# Substitutions in a nanobody designed against a DUF2442 domain-containing protein

The target is a bacterial DUF2442 domain-containing protein.

Target sequence: MREYYDEKIKDIVFVASEIICAKSVEPLENYRLLITFSNCEKKVYDALALLEKPNFAPLKNKAFFNTARVECGTVVWNDELDLCPEDLWEKSKTI

Starting nanobody, numbered sequentially along the chain: QVQLVESGGGLVQAGGSLRLSCAASGFTHSPIVMAWYRQAPGKEREWVAAINVRFDEPKYADSVKGRFTISRDNAKNTVYLQMNSLKPEDTAVYYCYVYTDEEYWGQGTQVTVSA

Predicted complex (target, then binder):
């Protein structure tokens, strides 16, 4: 969120920064995800290390992993399995 | 207890169509993913298509996109694979697959596509 002074109205205007979030996801080989973000950038998220955590181990199943989709700005598989939105941007690598 | 019964396989000429069915029963936990895999002679089993039950959204392997359609009937607890524009390289045993908290596989149905 940014604020700036608007000379036309002589007052402070709050301009909400656009939050960078996921807009689409494409599963790749080797448990990677190609993510297109709201600023049109494409980055690759490597989920391999995440799958070693017990609650994410079900995603070792390729059929399940490949059903990834974007909901509410992040990658989701079901109500209990989703990625942290901040991790998507910070941990994904630009192609 | 859990049973996956495939049907609809057979011999078809290239360019033809087949529809596979898989009747699923006996689950104690709700399905999360319903899918089809296939295994050609001398090759590893490969994923073909899946539906995430929560989203009711199909996904496909690149090799079958635009030719195959996966669907399901919730009332009958059945998953289908409509296979169009079949090619000889589609020849394989096709397996129904369901994931709950465990993996379940059907016995497989043979699809043979002749040139």
């Amino acid at each position: 969120m940014r604020e700036y002074y608007d000379e036309k109205i002589k007052d402070i205007v709050f301009v909400a920064s656009e939050i960078i979030c996921a807009k689409s996801v494409e599963p790749l080989e080797n448990y990677r995800l190609l993510i297109t973000f709201s600023n049109c950038e494409k980055k690759v998220y490597d989920a391999l290390a995440l799958l070693e955590k017990p609650n994410f181990a079900p995603l070792k199943n390729k059929a399940f992993f490949n059903t990834a989709r974007v909901e509410c700005g992040t990658v989701v598989w079901n109500d209990e399995l989703d990625l942290c939105p901040e991790d998507l941007w910070e941990k994904s690598k630009t192609i | 207890q859990v049973q996956l019964v495939e049907s609809g396989g057979g011999l078809v000429q290239a360019g033809g169509s087949l529809r596979l069915s898989c009747a699923a029963s006996g689950f104690t936990h709700s399905p999360i993913v319903m899918a089809w895999y296939r295994q050609a002679p001398g090759k590893e089993r490969e994923w073909v298509a899946a539906i995430n039950v929560r989203f009711d959204e199909p996904k496909y392997a690149d090799s079958v996109k635009g030719r195959f359609t996966i669907s399901r009937d919730n009332a009958k607890n059945t998953v289908y694979l409509q296979m169009n524009s079949l090619k000889p390289e589609d020849t394989a045993v096709y397996y129904c697959y369901v994931y709950t908290d465990e993996e379940y596989w059907g016995q497989g149905t043979q699809v043979t596509v002749s040139a």

All structures and binding effects described here come from computational prediction rather than measurement.

## F55Q and Y99W

According to the prediction, combining F55Q in CDR2 with Y99W in CDR3 makes the binder far worse at holding the target. In the starting design, Phe55 rests against target Arg69, Val76 and Trp77, and Tyr99 against target Pro58 and Phe64. The candidate cannot be placed reliably, so neither its contacts nor the responsible substitution can be identified.

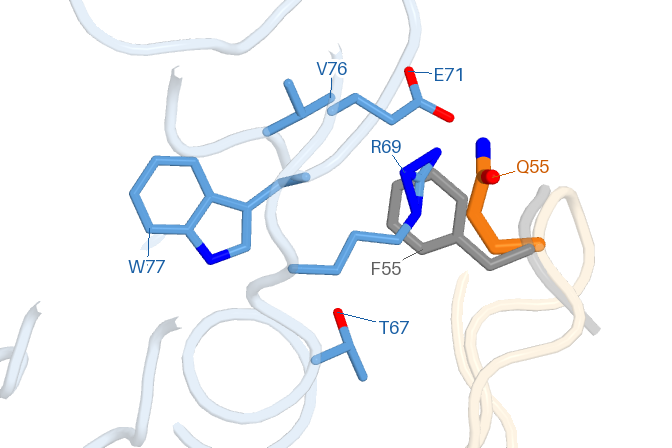
F55Q near target Arg69, Val76 and Trp77, with the old side chain gray, the new one orange and target residues blue. Each close-up shows one of several predicted models, with close polar atoms joined by dashes; a bond that most other predictions lack is treated as absent in the text.

## R54Y

Against the target, R54Y in CDR2 makes for an essentially unchanged binder in the model. Arg54 forms a salt bridge with target Asp79, whereas tyrosine lies along Asn78 and Asp79. Binder Phe55 and Glu57 also gain packing with target Glu71 and Arg69, respectively. Broader contact may offset the lost charge pair. The starting design is retained.

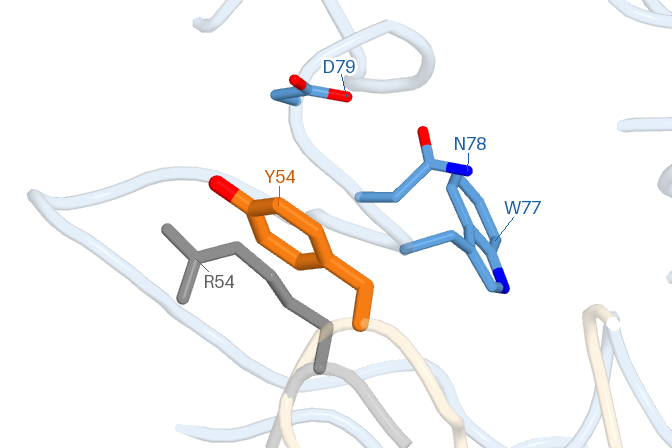
R54Y beside target Trp77, Asn78 and Asp79.

## V33W and Y99N

The V33W/Y99N form of the binder is predicted to grip the target less tightly. Val33 in CDR1 normally meets target Ala63 and Phe64, and Tyr99 also touches Phe64. Tryptophan might crowd this patch while asparagine offers it less surface, but no dependable structure emerges to check either idea.

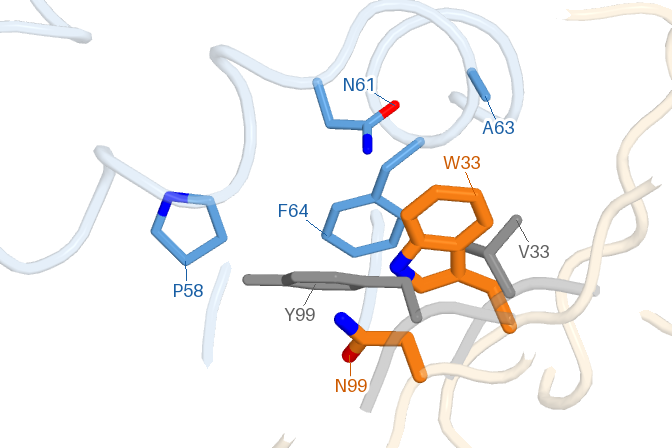
V33W and Y99N near target Pro58, Asn61, Ala63 and Phe64.

## N52L

The CDR2 substitution N52L greatly weakens predicted binding. Binder Asn52 hydrogen-bonds to target Thr67 and the backbone of Trp77. Leucine is similar in size, but its side chain can form neither bond, which probably explains why the candidate finds no convincing position on the target.

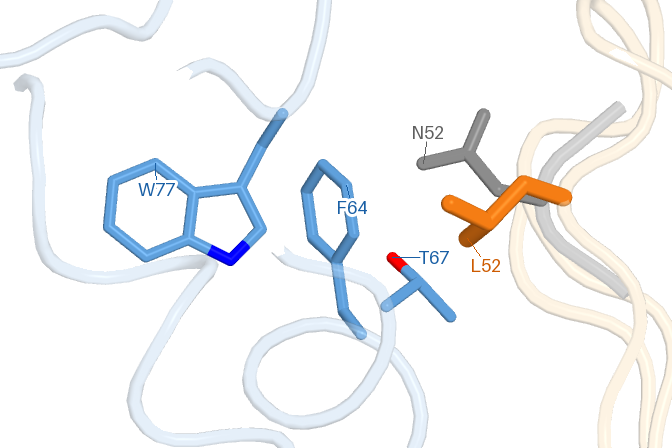
N52L laid onto the earlier design's pose, with target Phe64, Thr67 and Trp77.

## V33T and R54N

Applied together, V33T and R54N are predicted to be detrimental to binding. Thr33 keeps valine's contacts with target Ala63 and Phe64 but brings a hydroxyl to a nonpolar patch. Asn54 touches target Asn78 and gives up the salt bridge to Asp79. Binder Tyr99 also loses contact with Phe64. Either substitution could account for the decline.

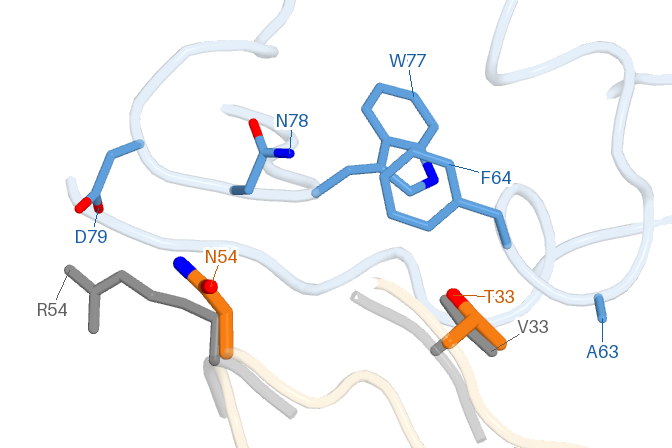
V33T and R54N with target Ala63, Phe64, Asn78 and Asp79.

## F55Y and Y99L

With F55Y and Y99L, the modelled binder is worse at holding the target. The first adds a hydroxyl to the ring facing target Arg69, Val76 and Trp77; the second removes the ring beside Pro58 and Phe64. The candidate's placement is too uncertain to explain the result, and the starting design remains the best design so far.

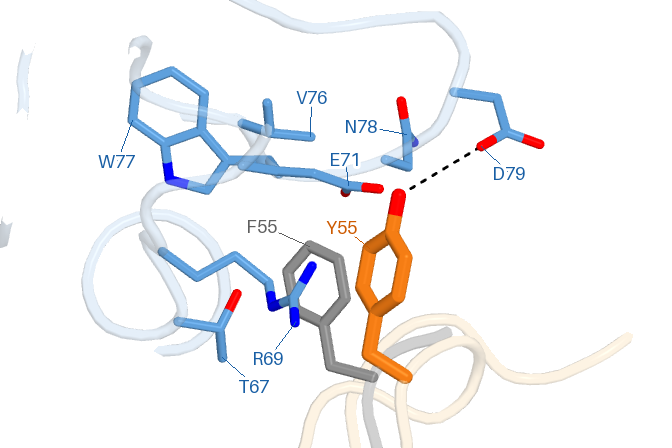
F55Y near target Arg69, Glu71, Val76 and Trp77.

## R54Y and Y99E

Pairing R54Y with Y99E makes for a better binder in the prediction. Tyr54 again trades the salt bridge for contact with target Asn78 and Asp79, and Phe55 reaches Glu71. Glu99 only grazes target Pro58, Asn61 and Phe64. Because R54Y alone is about neutral, the gain appears to depend on Y99E, although such faint contacts do not explain it. Both substitutions are carried forward.

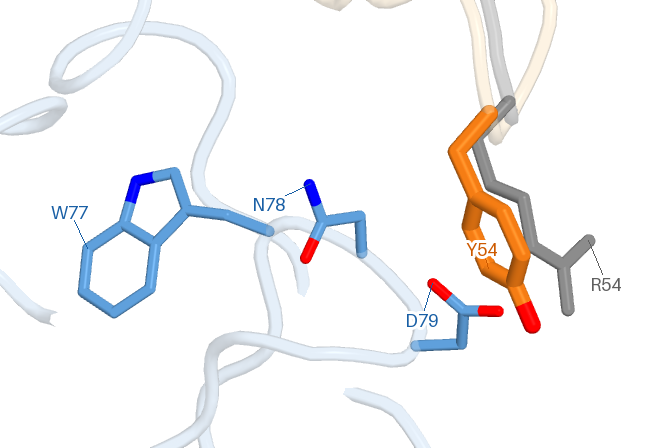
R54Y with target Trp77, Asn78 and Asp79.

## P31I and Y54R

The P31I/Y54R form is expected to grip the target less tightly than the best design so far. Neither proline nor isoleucine at CDR1 position 31 touches the target consistently. Arg54 keeps contact with target Asn78 and Asp79 and forms salt bridges with Glu71 and Asp79, while Phe55 loses contact with Glu71. The added charge pairs bring no net benefit here, though an effect of P31I on loop shape cannot be excluded.

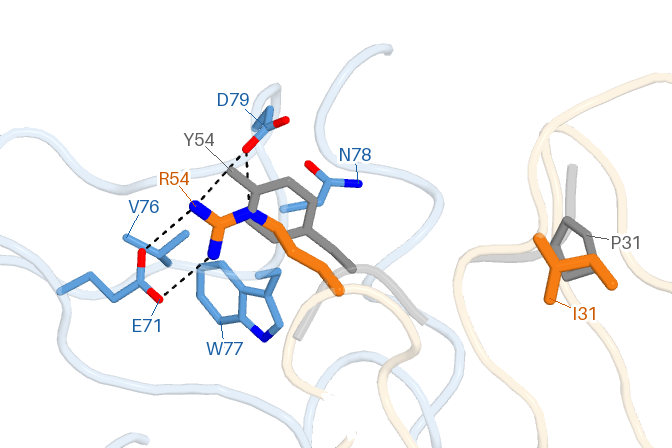
P31I and Y54R, with target Glu71, Asn78 and Asp79.

## I32R

In CDR1, I32R weakens computed binding. Binder Ile32 sits against target Phe64, and arginine extends that contact to Pro58. The extra reach probably fails to repay the cost of placing a charged group beside these nonpolar residues.

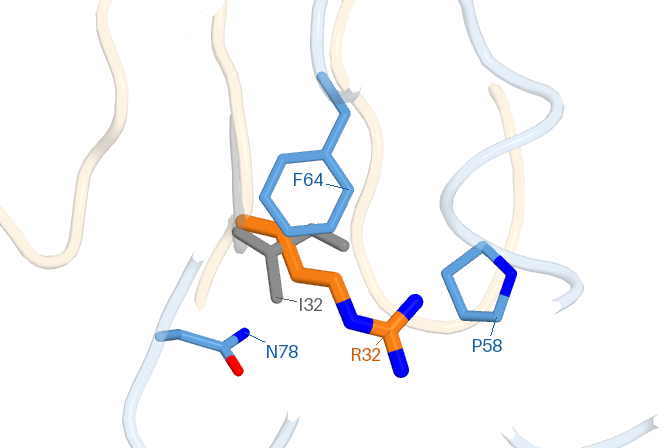
I32R near target Pro58, Phe64 and Asn78.

## N52Y and Y54R

Applied to CDR2, N52Y with Y54R is predicted to be highly detrimental to binding, and no trustworthy complex is obtained. Tyrosine replaces the small amide bonded to target Thr67 and Trp77, while arginine replaces the ring beside Asn78 and Asp79. Since other designs accommodate Arg54, N52Y is the likelier cause, although it is not tested alone.

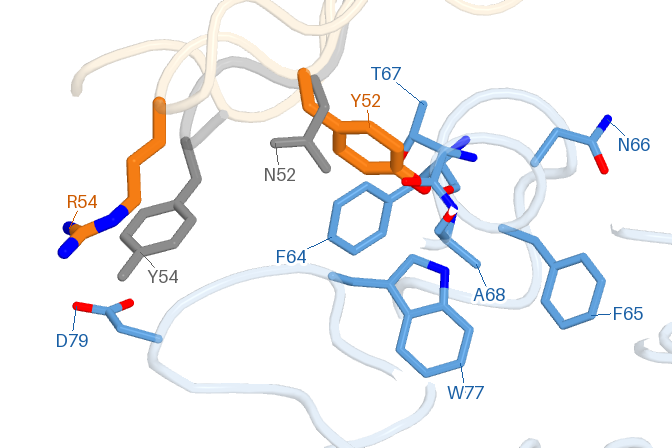
N52Y and Y54R laid onto the earlier design's pose, with target Thr67, Trp77 and Asp79.

## I32P

According to the prediction, I32P makes the binder much worse at holding the target. The candidate has no well-defined binding position. Proline directly after binder Pro31 would constrain the CDR1 backbone, and may disturb both the contact with target Phe64 and the placement of neighboring binder Val33.

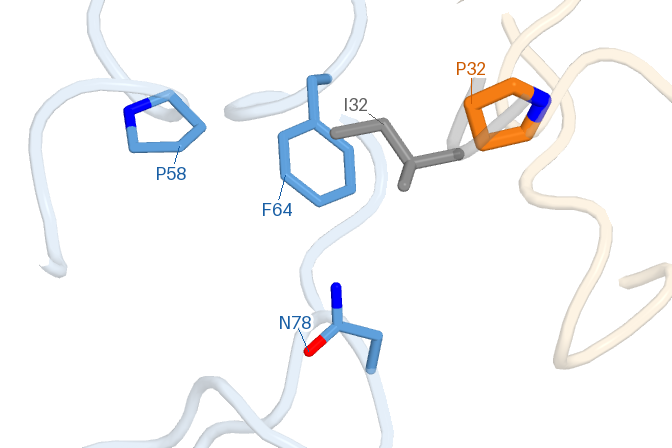
I32P near target Pro58, Phe64 and Asn78.

## Y54M

Against the target, Y54M makes for a worse predicted binder. Methionine touches the same target residues as tyrosine, Asn78 and Asp79, and binder Lys59 gains a hydrogen bond to the backbone of target Ala68. These contacts do not explain the decline; a rigid ring may simply cover this loop better than a flexible thioether.

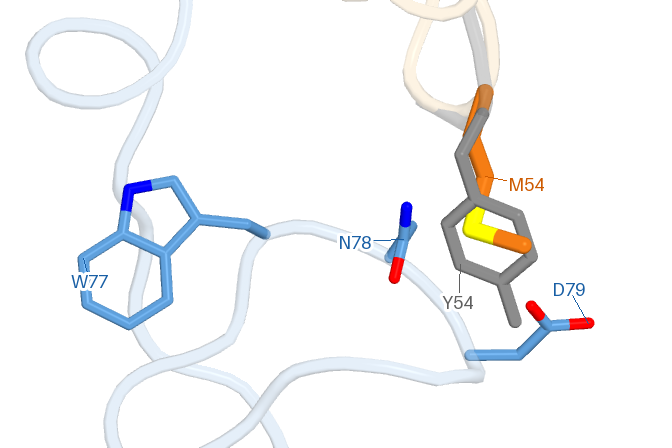
Y54M beside target Trp77, Asn78 and Asp79.

## I32L and Y97Q

The I32L/Y97Q form of the binder grips the target more tightly in the model. Leu32 keeps the contact with target Phe64 and adds Pro58, as arginine does, but without a charge. In CDR3, Gln97 preserves tyrosine's hydrogen bond to target Asn61 while giving up its packing against Asn61 and Ala63. Binder Glu99 now also hydrogen-bonds to Asn61, perhaps because the smaller neighbor leaves room. The two contributions cannot be separated, and both substitutions enter the best design so far.

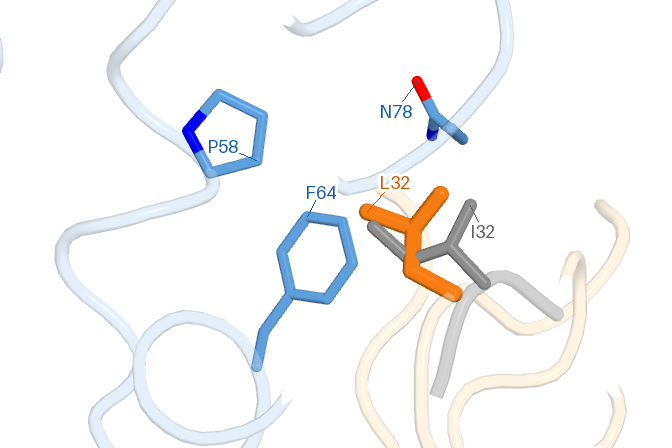
I32L near target Pro58, Phe64 and Asn78.

## E99Q

The CDR3 substitution E99Q strengthens predicted binding and is carried forward. Like glutamate, glutamine lies against target Asn61 and hydrogen-bonds to it, and the binder's framework Tyr37 gains a hydrogen bond to the same residue. A neutral amide can both donate and accept hydrogen bonds and is easier to bury than a carboxylate, which may suit this polar cluster.

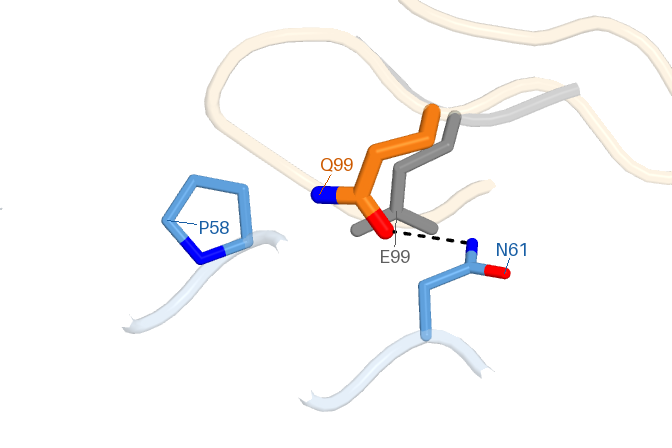
E99Q beside target Pro58 and Asn61.

## Q99I

Applied to this binder, Q99I is predicted to be detrimental to binding. Isoleucine still touches target Asn61 but cannot replace glutamine's hydrogen bond. Binder Tyr37 and Gln97 lose their bonds to Asn61 too, and Leu32 loses contact with Pro58. New hydrogen bonds from binder Glu103 to Asn61 and from Lys59 to the target's Ala68 backbone apparently do not compensate. Gln99 is retained.

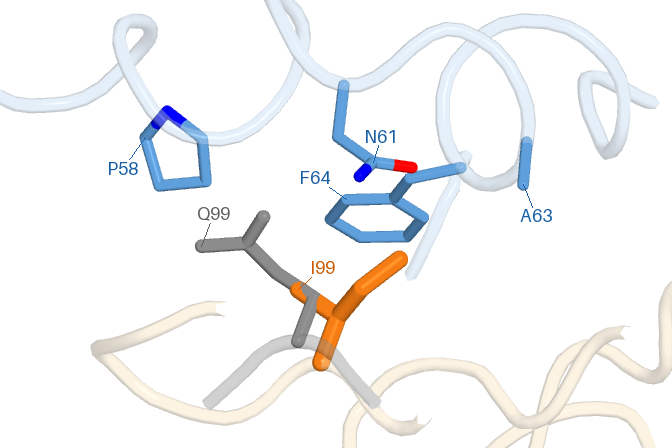
Q99I near target Pro58, Asn61, Ala63 and Phe64.

## N52Y and F55S

Together, N52Y and F55S make the binder far worse at holding the target in the prediction, leaving its position unresolved. Tyrosine displaces the amide bonded to target Thr67 and Trp77, and serine is too small to cover Arg69, Glu71, Val76 and Trp77 as Phe55 does. Either change could plausibly unseat CDR2.

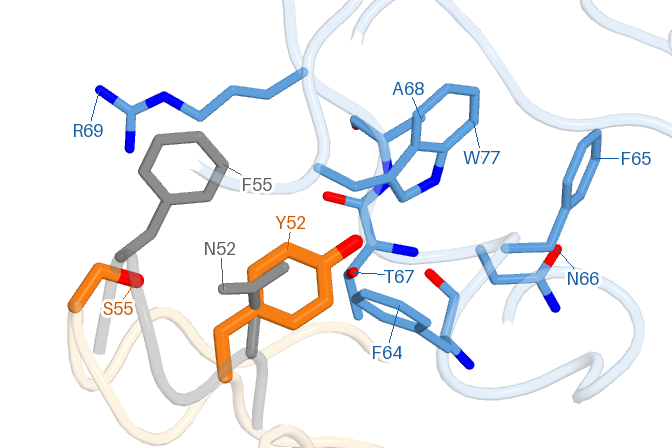
N52Y and F55S laid onto the earlier design's pose, with target Thr67, Arg69 and Trp77.

## The design with I32L, R54Y, Y97Q and Y99Q

The best design overall carries these four substitutions. It is predicted to bind far better than the starting nanobody, and its interface is modelled with confidence.

Final sequence: QVQLVESGGGLVQAGGSLRLSCAASGFTHSPLVMAWYRQAPGKEREWVAAINVYFDEPKYADSVKGRFTISRDNAKNTVYLQMNSLKPEDTAVYYCQVQTDEEYWGQGTQVTVSA

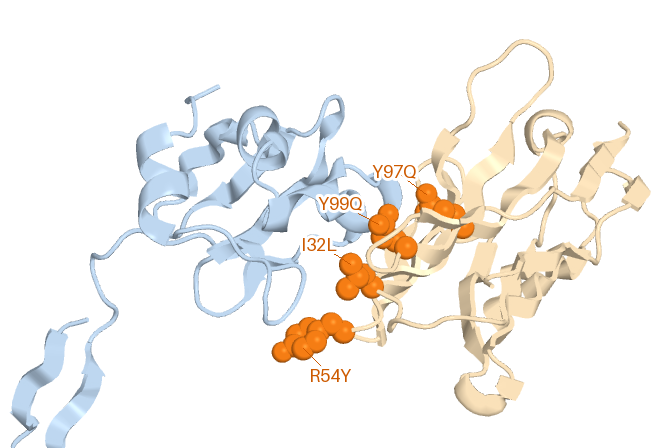
The final complex, with the target pale blue, the binder pale orange and the substituted side chains as orange spheres.

## Preferences of the target

Around target Pro58, Ala63 and Phe64, the predictions favor medium-sized nonpolar side chains, represented by binder Leu32 and Val33. Arginine and especially proline are best avoided at position 32. Framework Tyr37 and Trp47, along with Ala50 in CDR2, complete the contact with Ala63, although none of these is varied.

At target Asn61, the predictions favor neutral hydrogen-bonding partners: binder Gln97 and Gln99, supported by Tyr37. The evidence is clearest at position 99, where glutamine outperforms both charged glutamate and nonpolar isoleucine.

In CDR2, they favor the small amide of Asn52, which bonds to target Thr67 and the Trp77 backbone; every candidate replacing it fares far worse. Phe55 supplies a ring against target Arg69, Glu71, Val76 and Trp77 and is worth keeping, though its replacements all come with other substitutions. Beside target Asn78 and Asp79, binder Tyr54 is preferred to methionine and about matches arginine in the one direct comparison, so a salt bridge there appears optional. Binder Glu57 pairs with target Arg69 and Lys59 rests against Thr67, but their importance is untested.